Edits to a minibinder against a DinB superfamily protein

The target was a DinB superfamily protein from Bacillaceae.

Target sequence: MSDILFKQFEQVRSWTIEVIKSIPEDIVHITPRGFSNNILWQIGHILSSTEYFLFELPEKNNHLPDNYVELFGTGTSPEQWKQRVPTVAQLITDLERQSDHIKQMSNNQMNQTIAKPKHGFQTVEDCASFSVLHEALHIGKIEEMKRILTCLE

Starting binder: MTKEEEVYEILKEAGFGKAADKFKHDEEARENYLDAAEFLDPDTSARAMALIFLGYLLIIGKKPN

Here is the predicted structure of the unmutated complex.
């Protein structure tokens, strides 16, 4: 991977946090017409999925609260939420901490075989490369949700 | 149509016939990708899934020796 993928992660996460901070908090729970979820779910899903690709598959580790997978993991939706969910401010803090954990990884760790082989991935670099694509897609969805929910009608 | 059928057709129409054939006929590659693609979100369009599949093939094709 190398230095390029670390730079991509840093840049993508910086844009994620920038976009999230630009969103009025009163719209994050609104499911826009035609969507299956809301902005708060999208934020939590970026966080939960990045943890899966960068720490769970590579080293069987999870730095996030255990309930985040139940709130934000694959196959979940805001309609399923029965309990209190994190605030946007908490999720921004979690995203920043996750970024700090990623920055502590070395190139040697990126070349290592993942502890949990899944999805045809073999190395940590494979997982990280897919995770960057994943986060970029979700930034785009968040921006479109924001546009729809704040568009002058 | 199913989203899988749409992904195949999009790849073919766009001129990625080999990738389309791999998506349709290589069950292991398809199932591995679709499992990872569950993380993309249920509203992900077939067009986005087709493009990300092309990226996925590049990722797994760069295996060390």
């Amino acid at each position: 991977m190398s230095d390029i993928l670390f730079k991509q992660f840093e840049q993508v996460r910086s844009w994620t946090i920038e976009v999230i901070k630009s969103i009025p908090e009163d719209i994050v729970h609104i499911t826009p017409r035609g969507f299956s979820n809301n902005i708060l779910w999208q934020i939590g899903h970026i966080l939960s999925s990045t943890e899966y690709f960068l720490f769970e598959l590579p080293e069987k580790n999870n730095h996030l609260p255990d309930n985040y997978v139940e709130l934000f993991g694959t196959g979940t939706s805001p309609e399923q939420w029965k309990q209190r969910v994190p605030t946007v401010a908490q999720l921004i803090t979690d995203l920043e901490r996750q970024s700090d954990h990623i920055k502590q990884m070395s190139n040697n760790q990126m070349n290592q075989t993942i502890a949990k082989p899944k999805h045809g991935f073999q190395t940590v670099e494979d997982c990280a490369s897919f995770s960057v694509l994943h986060e970029a897609l979700h930034i785009g969805k968040i921006e479109e949700m924001k546009r729809i929910l704040t568009c002058l009608e | 149509m199913t989203k899988e059928e749409e992904v195949y057709e999009i790849l073919k129409e766009a001129g990625f016939g080999k990738a389309a054939d791999k998506f349709k006929h290589d069950e292991e590659a398809r199932e591995n990708y679709l499992d990872a693609a569950e993380f993309l979100d249920p509203d992900t369009s077939a067009r986005a899934m087709a493009l990300i599949f092309l990226g996925y093939l590049l990722i797994i094709g760069k295996k060390p020796n």

All structures and effects on binding described here were computed predictions, not measurements.

Round 1. Leucine in place of the binder's Tyr56 ranked far lower than the starting design, which remained the template. The tyrosine, in helix 4, had hydrogen-bonded to the backbone of target His119 and rested against Phe121 and Phe130. The variant could not be docked reliably, perhaps because leucine has neither the ring nor the hydroxyl.

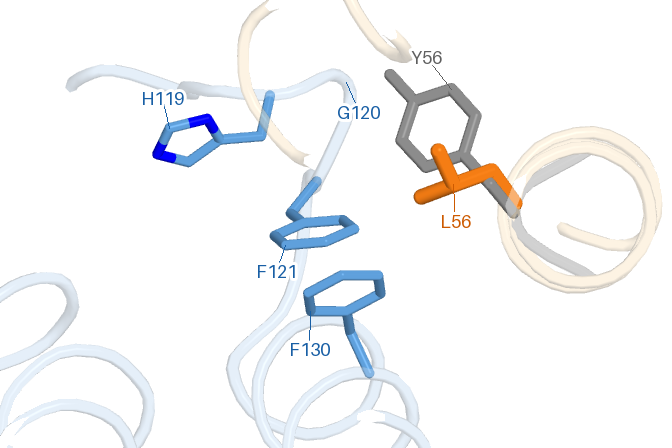
Leucine in place of Tyr56 near target His119, Phe121 and Phe130, with the old side chain gray, the new one orange and target residues blue. Throughout, dashed lines are the polar contacts of just the one model drawn; the discussion ignores those that don't recur across predictions.

Round 2. Leucine in place of Ile59 was predicted to diminish binding sharply. This helix 4 isoleucine had nestled among the target's Phe121, Asp126, Ser129 and Phe130, and the modelled placement became uncertain without it. Since the two side chains are isomers, shape probably mattered as well as hydrophobicity.

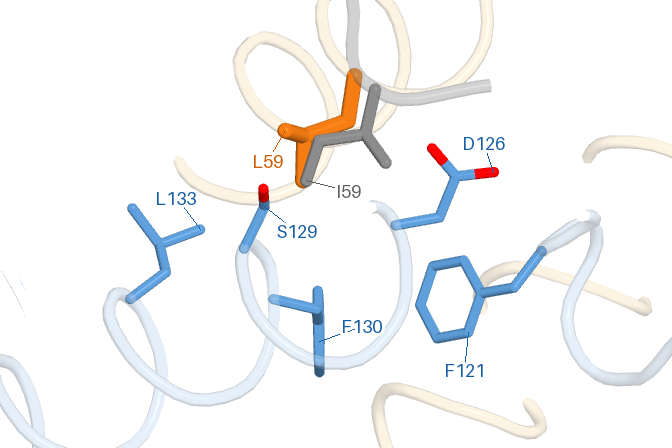
Leucine in place of Ile59, with target Phe121, Asp126, Ser129 and Phe130.

Round 3. Valine in place of Pro64 was predicted to be neutral and was not kept. Neither residue made lasting contact with the target from this loop position, although binder Asp41 no longer lay against target His138.

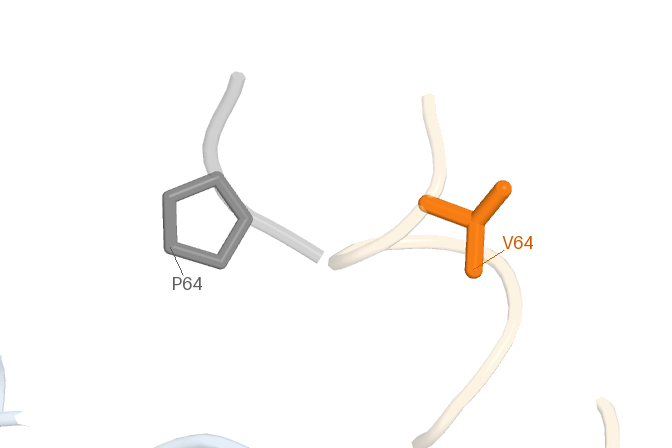
Valine in place of Pro64, with the old binder overlaid on the new pose and no target residue close enough to draw.

Round 4. Aspartate in place of Ile59 came out far behind in the prediction. No dependable arrangement of the complex emerged. A carboxylate would plausibly be ill suited to the isoleucine's site, between the target's phenylalanines and beside its negatively charged Asp126.

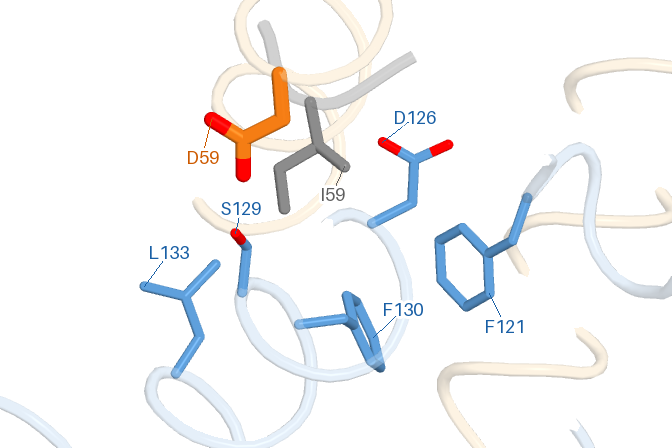
Aspartate in place of Ile59, overlaid on the earlier pose, with target Phe121, Asp126, Ser129 and Phe130.

Round 5. With glycine in place of Glu38, the design ranked lower. Both residues only grazed target Thr74, so the contacts did not explain the result. Glycine's flexibility may have destabilized the binder's helix 3.

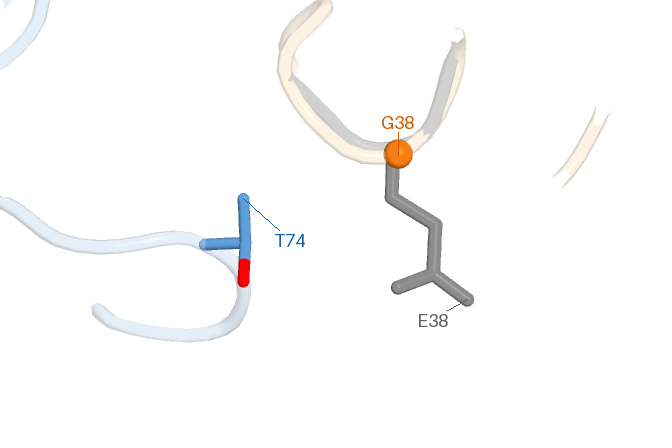
Glycine in place of Glu38, with target Thr74.

Round 6. Valine in place of Ile59 was expected to reduce affinity. It still met target Phe121, Asp126 and Ser129 but fell short of Phe130, while binder Ile52 picked up target Leu137. Valine shares isoleucine's branching next to the backbone, which may explain why it fared less poorly than leucine or aspartate.

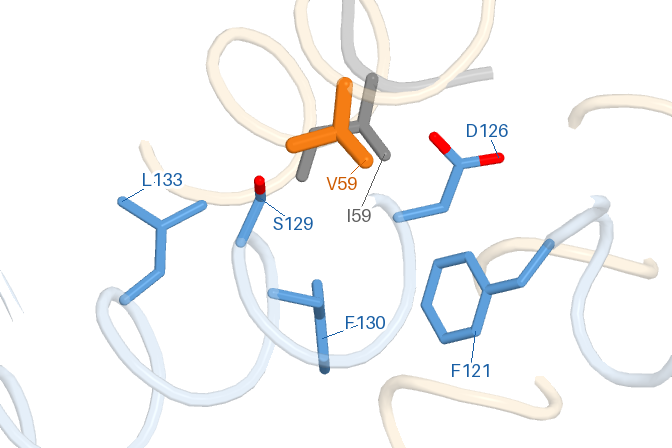
Valine in place of Ile59, with target Phe121, Asp126, Ser129 and Phe130.

Round 7. Leucine in place of Ala36 was predicted to boost binding, and this design became the template. From helix 3, the alanine had touched target His119 and Phe130; leucine also reached Phe53 and Phe121. Fuller occupation of this aromatic pocket apparently outweighed the loss of the position's backbone hydrogen bond to His119. Elsewhere, the backbone of binder Leu40 gained a hydrogen bond to target Lys141, while binder Asn32 and Tyr56 drew away from target Gly120 and Phe130, respectively.

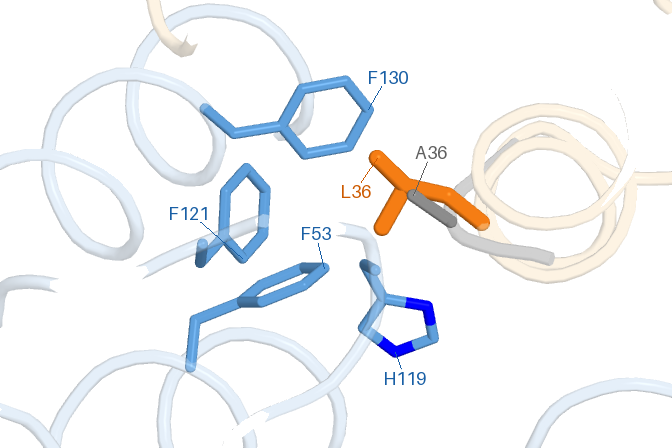
Leucine in place of Ala36, with target Phe53, His119, Phe121 and Phe130.

Round 8. Serine in place of the new Leu36 was predicted to be strongly deleterious. It restored the backbone hydrogen bond to target His119 but gave up Phe53 and Phe121, and the bond from binder Leu40 to target Lys141 disappeared. As with alanine, a small side chain seemed to leave the pocket underfilled, and a polar one probably suited it poorly.

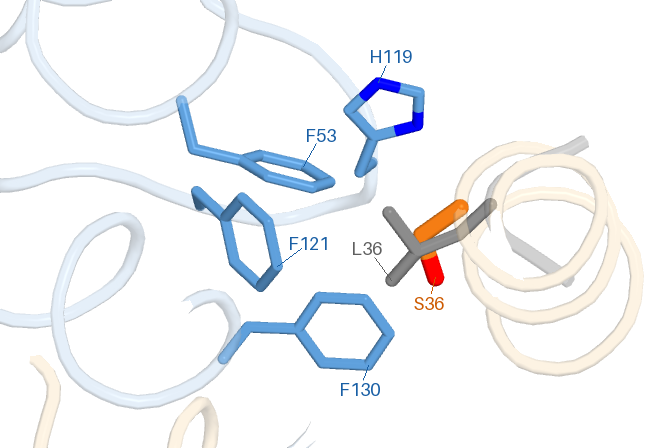
Serine in place of Leu36, with target Phe53, His119, Phe121 and Phe130.

Round 9. Histidine in place of Asp43 came out behind in the prediction. The loop aspartate had lain against target Phe35 and Ser36, hydrogen-bonding to both the side chain and backbone of that serine. Histidine kept the Phe35 contact and the side-chain bond but lost the backbone bond, suggesting that a compact carboxylate fitted better. Binder Glu38, Leu40 and Asp41 also lost contacts.

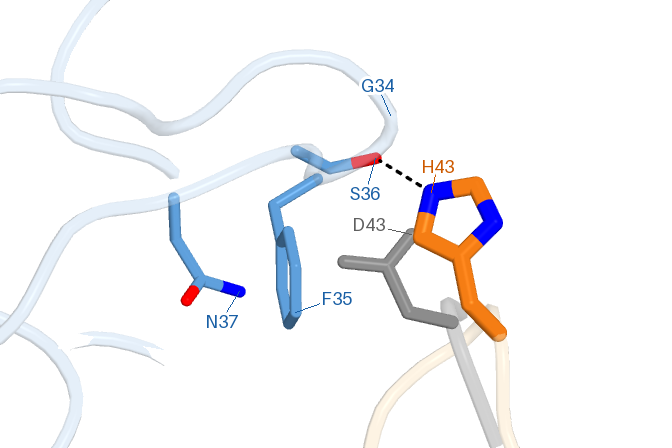
Histidine in place of Asp43, with target Phe35, Ser36 and Asn37.

Round 10. Leucine in place of Asp41 was expected to reduce affinity greatly. From the same loop, the aspartate had hydrogen-bonded to target Asn37 and Gln42, formed a salt bridge with Lys141, and touched Trp41 and His138. Leucine met only target Leu137. A new backbone hydrogen bond from binder Pro42 to target Lys141 was apparently no substitute for that polar network.

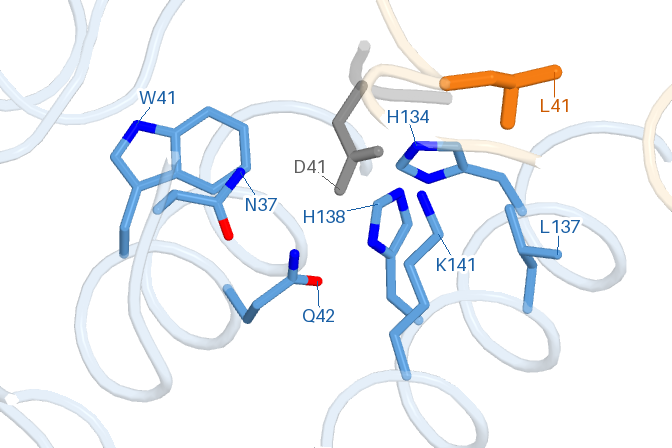
Leucine in place of Asp41, with target Asn37, Gln42, Leu137, His138 and Lys141.

Round 11. Glutamate in place of Lys63 left the ranking essentially unchanged and was not adopted. The lysine had touched target Gln122 and formed a salt bridge with Asp126, whereas glutamate found no regular partner. That ion pair, made from a loop near the binder's end, probably contributed little.

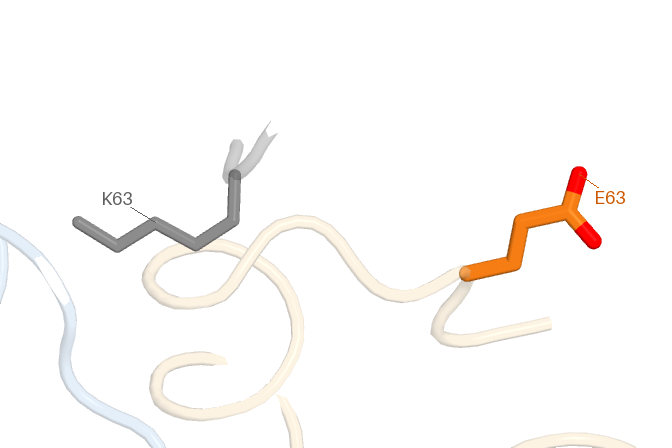
Glutamate in place of Lys63, with the old binder overlaid on the new pose and no target residue close enough to draw.

Round 12. Phenylalanine in place of Leu40 ranked higher and joined Leu36 in the template. The loop leucine had offered only its backbone hydrogen bond to target Lys141. That bond was lost, but the ring settled against target Phe130, His134 and Leu137, and binder Pro42 reached target Ser36. Covering this largely nonpolar surface was the likely benefit.

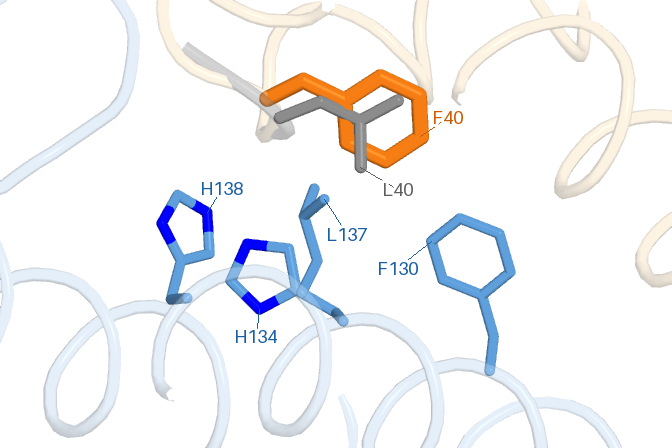
Phenylalanine in place of Leu40, with target Phe130, His134 and Leu137.

Round 13. Asparagine in place of His25 had no appreciable predicted effect, and the template stood. Neither side chain engaged the target consistently from helix 2.

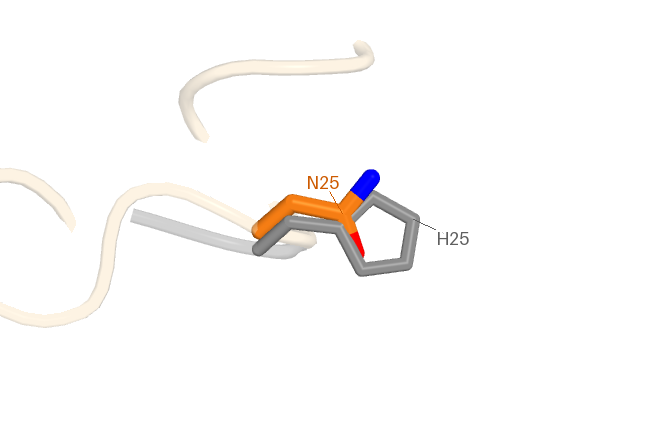
Asparagine in place of His25, with no target residue close enough to draw.

Round 14. Glutamine in place of Ala48 was expected to enhance affinity and was carried forward. The helix 4 alanine had made no persistent contact, but the longer glutamine reached target Leu137. No new hydrogen bond appeared, so the advantage may have come from extra packing beside that leucine.

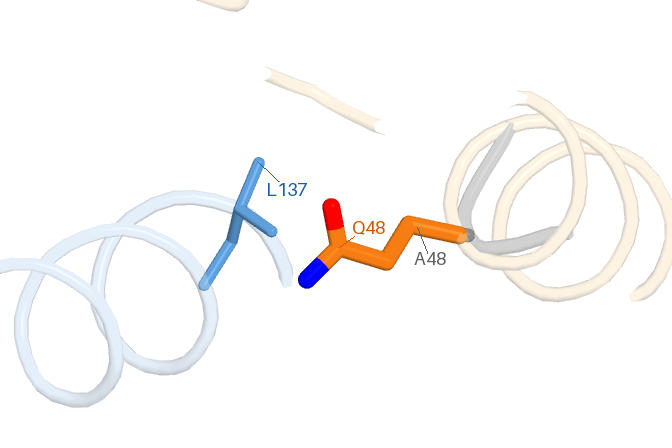
Glutamine in place of Ala48, with target Leu137.

Round 15. Arginine in place of Lys24 came out level in the prediction and was set aside. The edit preserved a positive charge in helix 2, where neither residue had a stable partner on the target.

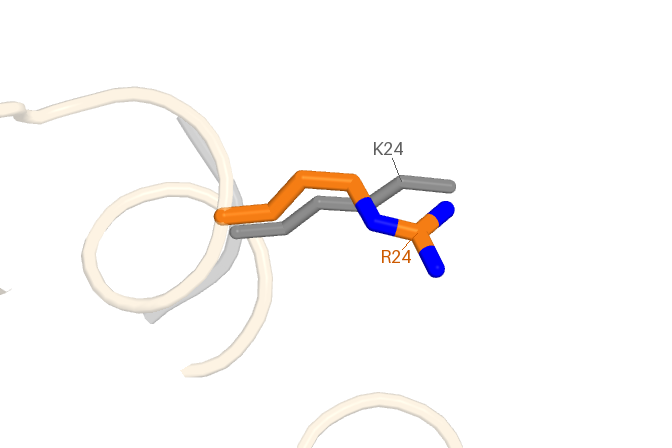
Arginine in place of Lys24, with no target residue close enough to draw.

Round 16. With leucine in place of Asp43, the design ranked much lower. Leucine still touched target Phe35 but could not hydrogen-bond to Ser36. Binder Asp41 and Pro42 also lost packing, although Tyr56 regained target Phe130. Taken with the milder setback for histidine, this suggested that the position depended on its hydrogen bonds to the target serine.

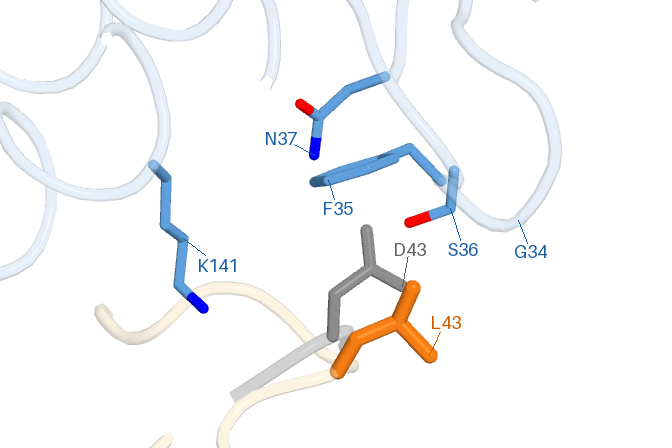
Leucine in place of Asp43, with target Phe35, Ser36 and Asn37.

Round 17. Leucine in place of Ile10 was predicted to be neutral, leaving the template as it was. In helix 1, neither isomer maintained contact with the target.

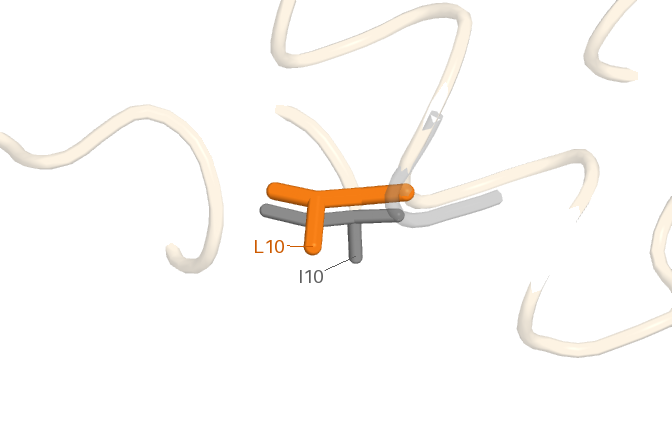
Leucine in place of Ile10, with no target residue close enough to draw.

The best design was that of round 14, with leucine in place of Ala36, phenylalanine in place of Leu40 and glutamine in place of Ala48. It ranked far higher than the starting binder, and its interface was modelled with confidence.

Final binder: MTKEEEVYEILKEAGFGKAADKFKHDEEARENYLDLAEFFDPDTSARQMALIFLGYLLIIGKKPN

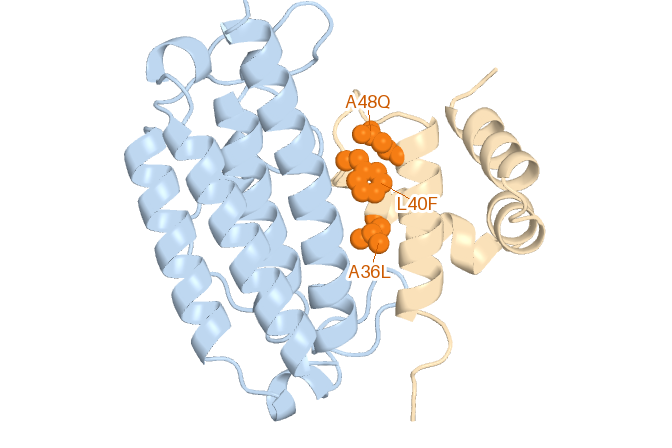
The whole final complex, with the target pale blue, the binder pale orange and the side chains that differ from the start as orange spheres.

The predictions favored well-fitted hydrophobic side chains over the target's Phe53, Phe121, Phe130 and Leu137. On the binder, that meant leucine at 36, phenylalanine at 40, tyrosine at 56 with its bond to target His119, and specifically isoleucine at 59, with glutamine at 48 extending the coverage of target Leu137. Binder Phe39 also lay against target Tyr52 and Phe53, its backbone hydrogen-bonded to His45, His134 and His138, but it was never edited, nor were the contacting Ile52 and Ile60.

For the target's polar patch, the predictions favored aspartates: binder Asp41 facing target Asn37, Gln42 and Lys141, and binder Asp43 facing target Ser36. They disfavored replacing either with leucine, as well as histidine at 43, small residues at 36, glycine at 38, leucine at 56, and any tested alternative at 59. The edits tried at binder positions 10, 24, 25, 63 and 64 made little predicted difference.